Client: The target is an N-acetyltransferase domain-containing protein, and the site spans its N-terminal strand and a neighbouring helix.

The target sequence is MTAIEILEIHDIQNNQHHLSDLLQNTVDGGASIGFLSPITNNEILDYWNEVNNELANGTRKLWVAIQNGNIVGSIQLSMVNKKNGLHRANVEKLMVASSARKQGIATLLINNLESFAKTNKLSLLVLDTREGDISEKLYKKMGFIRVGVIPNFVVSSNGNYDGTVMYYKNIH

The starting minibinder, 77 residues long, is MFREEFRNARGRRVRITSEEEEDAIIFYVELYPPDADDDDAPPEERREYLVRPDDGEDLDDVAAEFFREIIEKLRRE

Backbone model:
Amino acid sequence: MTAIEILEIHDIQNNQHHLSDLLQNTVDGGASIGFLSPITNNEILDYWNEVNNELANGTRKLWVAIQNGNIVGSIQLSMVNKKNGLHRANVEKLMVASSARKQGIATLLINNLESFAKTNKLSLLVLDTREGDISEKLYKKMGFIRVGVIPNFVVSSNGNYDGTVMYYKNIH
Amino acid sequence: MFREEFRNARGRRVRITSEEEEDAIIFYVELYPPDADDDDAPPEERREYLVRPDDGEDLDDVAAEFFREIIEKLRRE
């Protein structure tokens, strides 16, 4: 049998090499997650250390998908500190290893994150992704509503600019 | 349909439910704090497991095997 485990990570410590490999794979695959290729080992280390600080102070949640003892996917939720925004959070850094795609892992990660949001009274989820990215199909399928595009929002490694598209979902 | 509720070795209430998806079964595990006798209390931890049969295996058989294994593991936590 094949089993995929979805669980929350509270501390990067024992998972750092797996998470670093996932990030490297994702950036090398051309994902628009805030890094330019090539990503350096120092950039990867600095990123996960910053995530670890935010996990510790409660401003971020991290879930991973585990298959055969390896982290093959992850998703993050970034909390809002402002009093008028405590009901919403940002969905960030959805990643699935290239070797583990087409097994419904991204769907499982989103479903788990949405269940957390419902239980914790986070009634609005917001995200953005590069315009035209395959992830748009996934978010639409998962019931996210397209708001619109901000042109020239990100730069690619070749110097070209791309738009970002905003999505939201109400959690009842 | 797989469902179970028990207290683990540390006295925490554990609830397991399941959902069938096309070629898989998803197990939902909720762990509650030891003083959470109230059904309205939220769980403090959630885990999910997706189980699929390999070629030649039966979904119900592998799901039942996994269910037994995860109950044994969770009882000891």

How do they meet?

Consultant: The binder's fourth strand pairs with the target's strand through backbone hydrogen bonds to T2, I4 and I6. The following loop and the binder's helix gather around target M1. All structures and binding changes here come from computational prediction, not measurement.

Client: Take E48V+V51Q+D54Y. On the pairing strand, E48 touches target I6 and N112, and V51 grazes M1 and T2, both of which hydrogen-bond to the binder's loop residue D54. Is this variant a predicted improvement?

Consultant: No, a regression. It has no reliable bound arrangement, so contacts cannot tell us which mutation is responsible.

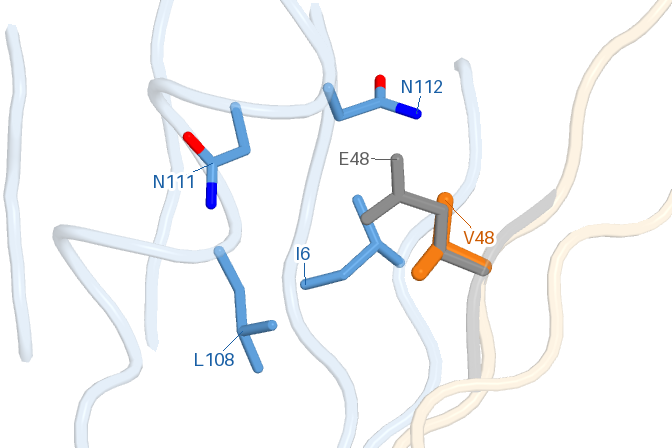
E48V is overlaid on the earlier pose near target I6, L108, N111 and N112, with the old side chain gray, the new orange and target residues blue. Throughout, dashed lines are the polar contacts of just the one model drawn; the discussion ignores those that don't recur across predictions.

Client: Binder I26, on the third strand, touches target L108; R52 hydrogen-bonds to target T2 and Q103; and helix residue F66 meets target M1. Does I26L+R52E+F66I give better predicted affinity than the running best?

Consultant: No, poorer, and its placement is uncertain. Reversing the charge at position 52 might contribute, but that mutation is not isolated.

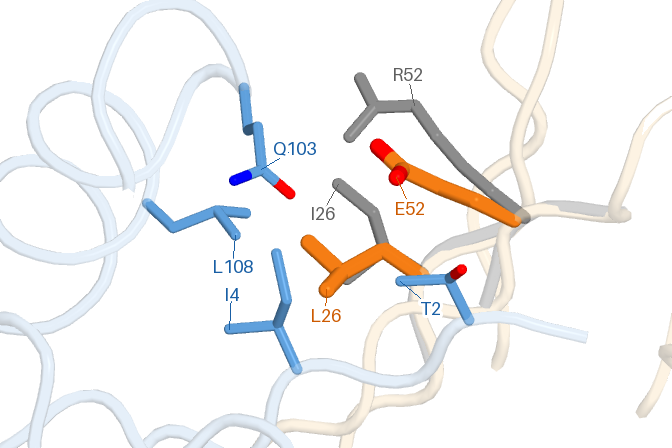
R52E and I26L are overlaid on the earlier pose near target T2, I4, Q103 and L108.

Client: R47, on the pairing strand, only brushes target I6. In which direction does R47N push modelled binding?

Consultant: Downward, with no dependable pose. So faint a contact explains little, though asparagine's low preference for strands may matter.

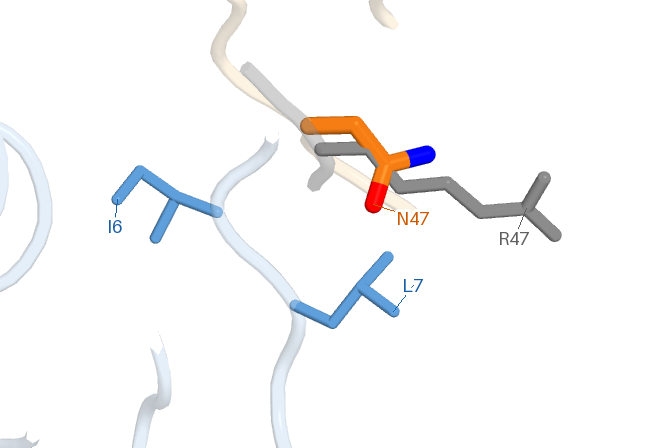
R47N appears beside target I6 and L7.

Client: Its strand neighbour R46 just reaches target S115. If we swap in R46H, is the binder expected to hold on differently?

Consultant: Yes, far better, making this the running best. H46 lies against target S115, F116 and T119, hydrogen-bonds to T119, and bonds through its backbone to N112. Binder P43 and R47 gain contacts with target T119 and L7 respectively, and E48 bonds to the backbone of target N112. The compact polar ring probably fits this helix better than long, flexible arginine.

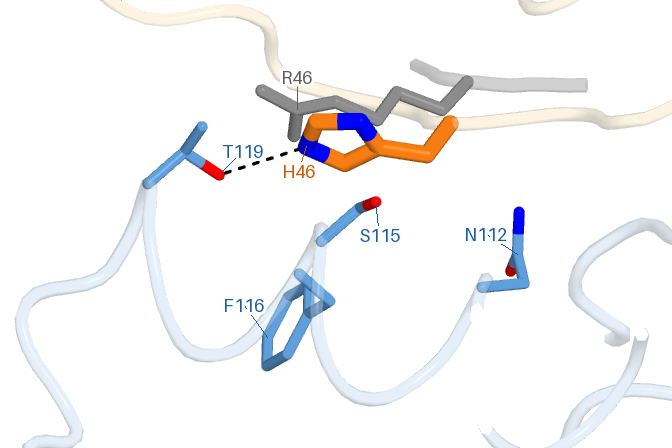
R46H is shown with target N112, S115, F116 and T119.

Client: Loop residue P43 now rests on target T119. Does P43N represent a computed improvement?

Consultant: No, a large regression. N43 hardly reaches T119, and H46 loses its packing there and its bonds to target T119 and N112, although E48 gains target L108. Proline's rigidity may help position the histidine.

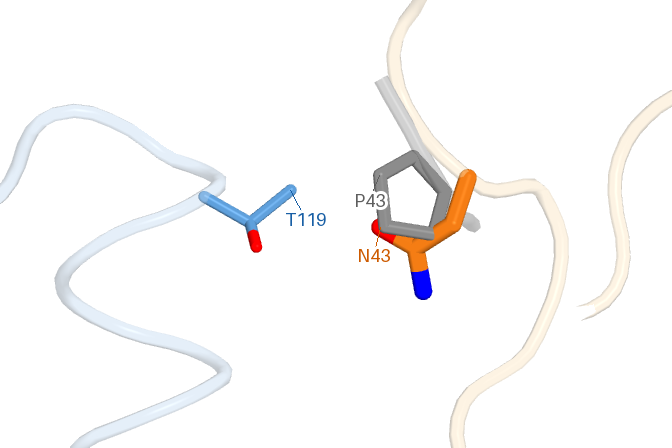
P43N sits beside target T119.

Client: Along the pairing strand, E45 has no lasting contact, L50 pairs with target I4 and touches L108, and R52 pairs with target T2. Does E45L+L50V+R52H improve predicted affinity?

Consultant: No, it is much poorer, and no clear pose emerges. Valine may be too short to bridge I4 and L108, but any of the mutations could contribute.

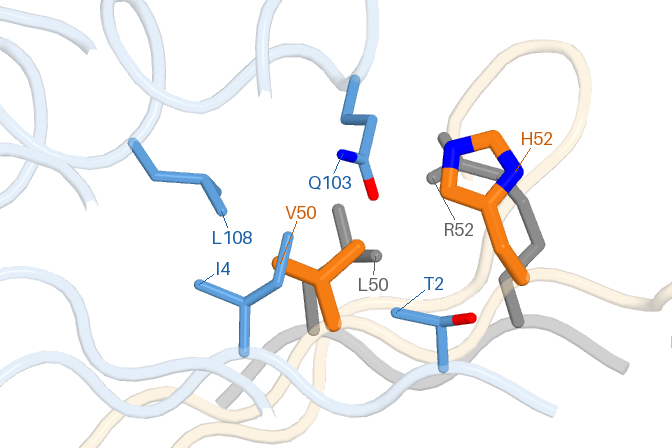
L50V and R52H are drawn with target T2, I4, Q103 and L108.

Client: Where does I26M+E48R+D54Y push computed binding? I26 currently skims target L108, E48 contacts target I6, N111 and N112, and D54 bonds to target M1 and T2.

Consultant: Sharply downward. Without a trustworthy pose, crowding by the larger arginine or tyrosine is only a guess.

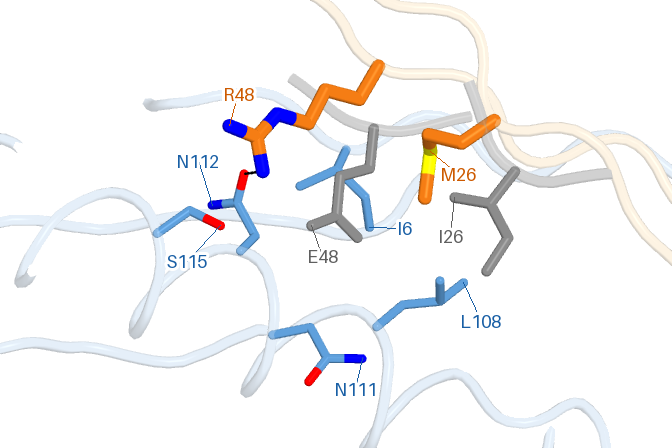
E48R and I26M appear with target I6, L108, N111, N112 and S115.

Client: H46T replaces the ring lying against target S115, F116 and T119. Does the modelled grip change?

Consultant: Yes, it weakens greatly, and the binder has no settled placement. Threonine can hydrogen-bond and suits strands, but probably lacks histidine's reach and flat packing surface.

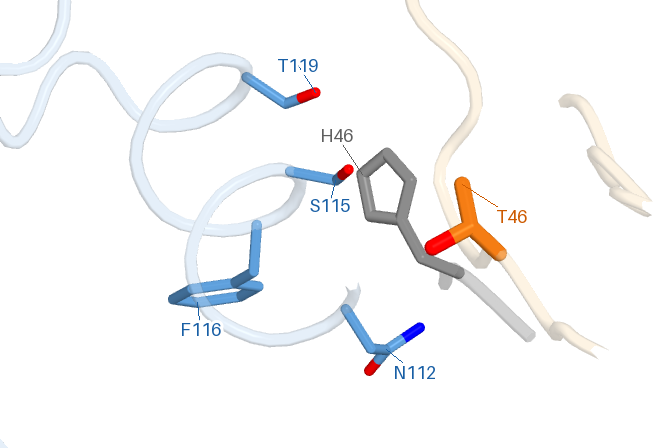
H46T is shown against target N112, S115, F116 and T119.

Client: E48 pairs with target I6, touches N111 and bonds to N112's backbone. Is E48V alone a predicted improvement?

Consultant: No, a large regression. V48 keeps the pairing and touches target I6, L108 and N112, but not N111. The bonds from binder positions 46 and 48 to N112 disappear, as does packing by R47 and F66 on target L7 and A3. Valine may be too small to keep its neighbours seated.

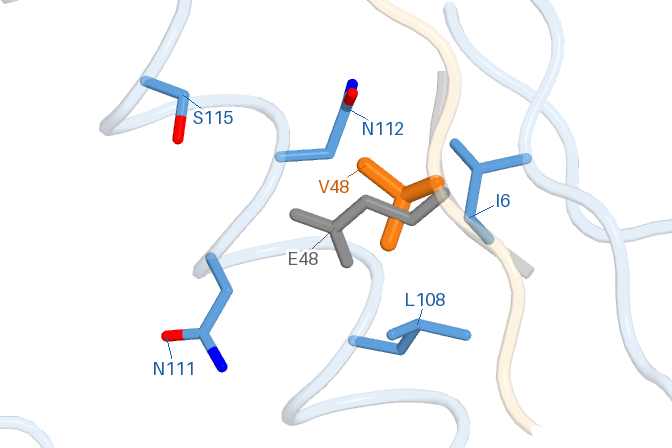
E48V is drawn among target I6, L108, N111, N112 and S115.

Client: P43A+E48H+V62L changes that same glutamate, the proline on target T119, and a helix residue touching target M1. Is expected affinity better than the running best's?

Consultant: No, far poorer, with no reliable structure to explain it. Losing proline may hurt, as P43N suggests, but the effects cannot be separated.

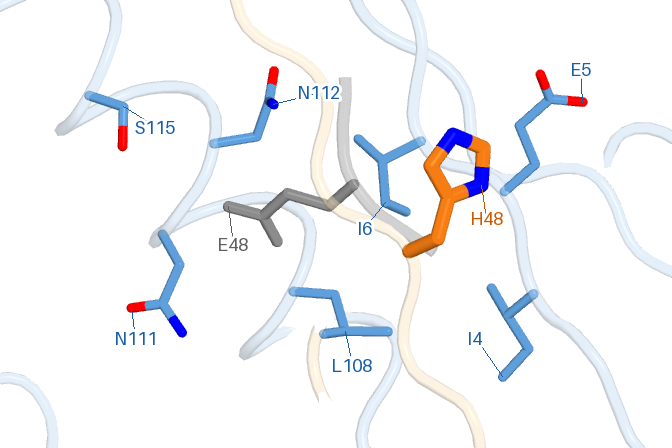
E48H is overlaid on the earlier pose near target I4, E5, I6, L108, N111, N112 and S115.

Client: P43 and R47 rest on target T119 and L7, while loop residue E57 bonds to target M1's backbone. Which way does P43L+R47V+E57I move predicted binding?

Consultant: Steeply downward, leaving the pose unresolved. Leucine lacks proline's constraint, valine is shorter than arginine, and isoleucine's side chain cannot hydrogen-bond; any of these could matter.

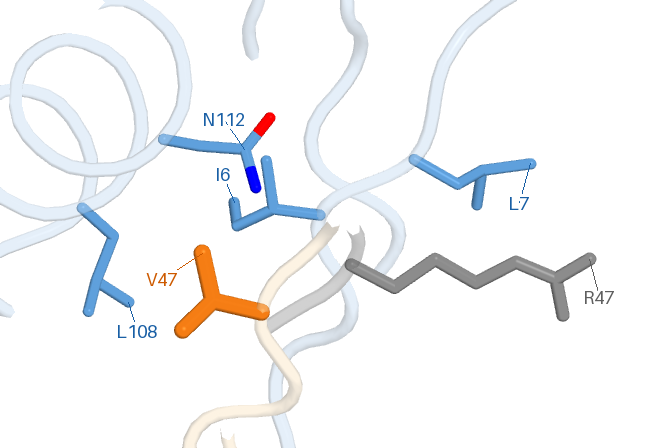
R47V is overlaid on the earlier pose near target I6, L7, L108 and N112.

Client: H46 and E48 both grip the target helix, while E69, on the binder's helix, grazes target M1. With H46R+E48I+E69L, is the hold expected to differ?

Consultant: Yes, it loosens. R46 only brushes the target, I48 keeps the pairing and touches target I6 and N112, and L69 stays peripheral. P43 leaves target T119, and binder K73 loses its salt bridge with target E5. Given the R46H result, removing histidine is the likeliest cause.

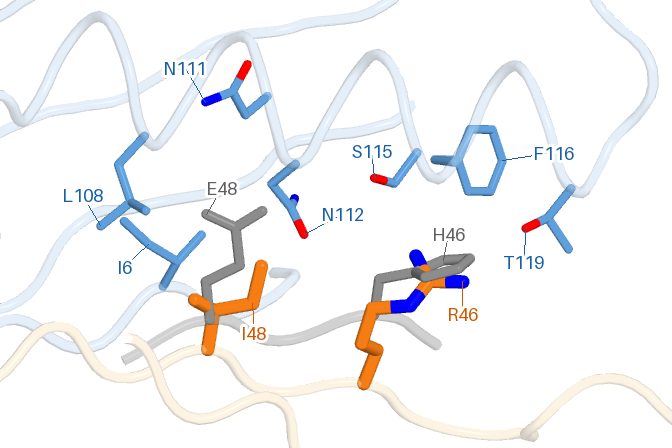
E48I and H46R appear with target I6, L108, N111, N112, S115, F116 and T119.

Client: Binder D54, V62 and F66 surround target M1, with D54 also bonding to target T2 and F66 touching target A3. Does D54N+V62A+F66Y improve modelled binding?

Consultant: Yes, and it becomes the running best, retaining H46. N54 keeps the T2 bond but loses the one to M1's backbone. A62 only grazes M1, Y66 covers M1 and A3, and binder E65 now meets M1. The smaller alanine may let its neighbours settle, though no single mutation can take credit.

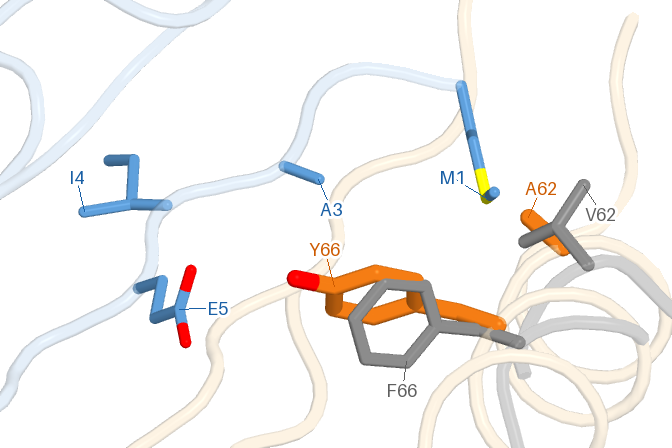
F66Y and V62A are shown with target M1, A3, I4 and E5.

Client: Strand residue E45 and loop residue D55 lack steady contacts, while E48 engages target I6 and N112. Does E45D+E48I+D55P give better predicted affinity?

Consultant: Yes, better, and all three carry forward. I48 gives up the N112 hydrogen bond but keeps the pairing and fits against target I6, L108, N111 and N112. Isoleucine may fill space that valine cannot. P55 makes no steady contact but could stiffen the loop, while D45 sits near target E8, a potentially repulsive like charge. Their separate effects are unknown.

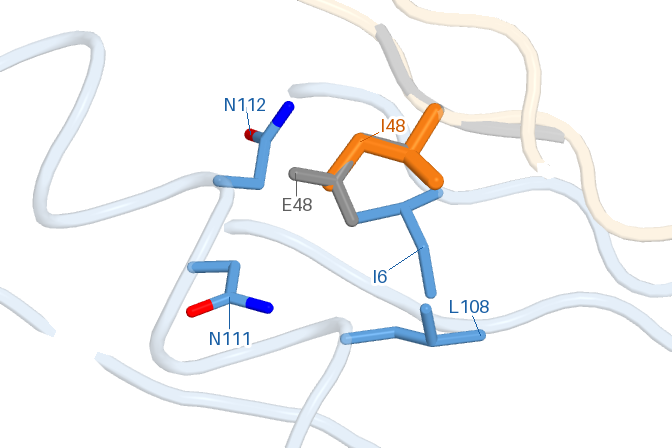
E48I is drawn among target I6, L108, N111 and N112.

Client: Loop residue N54 now simply rests against target M1. In which direction does N54D push computed binding?

Consultant: Nowhere much, so N54 stays. D54 regains the bond to M1's backbone, and binder E57 leans on M1. These similarly sized side chains seem interchangeable here; the added bond may only repay the cost of shedding water.

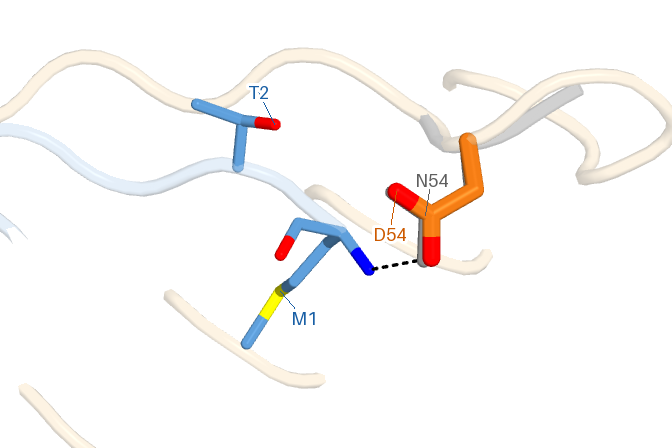
N54D appears beside target M1 and T2.

Client: Which design is best overall?

Consultant: The one carrying E45D+R46H+E48I+D54N+D55P+V62A+F66Y. It is predicted to bind far better than the start, with a confidently modelled interface.

Its sequence is MFREEFRNARGRRVRITSEEEEDAIIFYVELYPPDADDDDAPPEDHRIYLVRPNPGEDLDDAAAEYFREIIEKLRRE

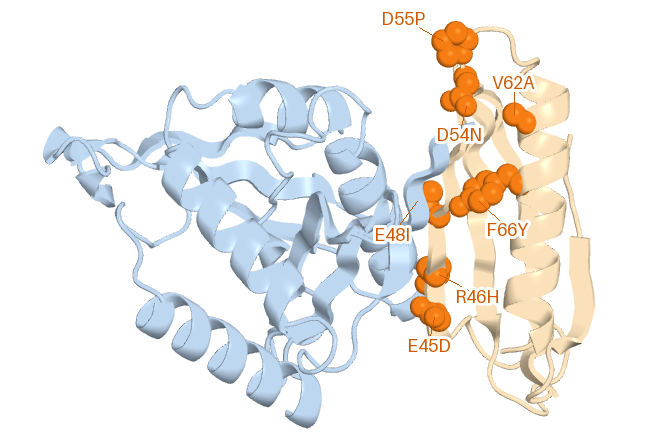
The final complex shows the target in pale blue, the binder in pale orange, and side chains changed from the start as orange spheres.

Client: What does this target want from a binder?

Consultant: The predictions favor a strand whose positions 48, 50 and 52 pair with target I6, I4 and T2. The clearest side-chain preferences are histidine at 46, against target S115, F116 and T119, and proline at 43 to support it. In the best design, hydrophobic I48 and L50 cover target I4, I6 and L108, R47 reaches target L7, and Y49 and K73 offer polar partners to target E5. Around target M1, it has small A62, aromatic Y66 and asparagine at 54, where aspartate does about as well.

The predictions argue against arginine or threonine at 46, asparagine at 43 or 47, and valine at 48. Arginine or histidine at 48, valine at 50, tyrosine at 54 and replacements of R52 also fare poorly, but appear only in combinations, so those warnings are less certain.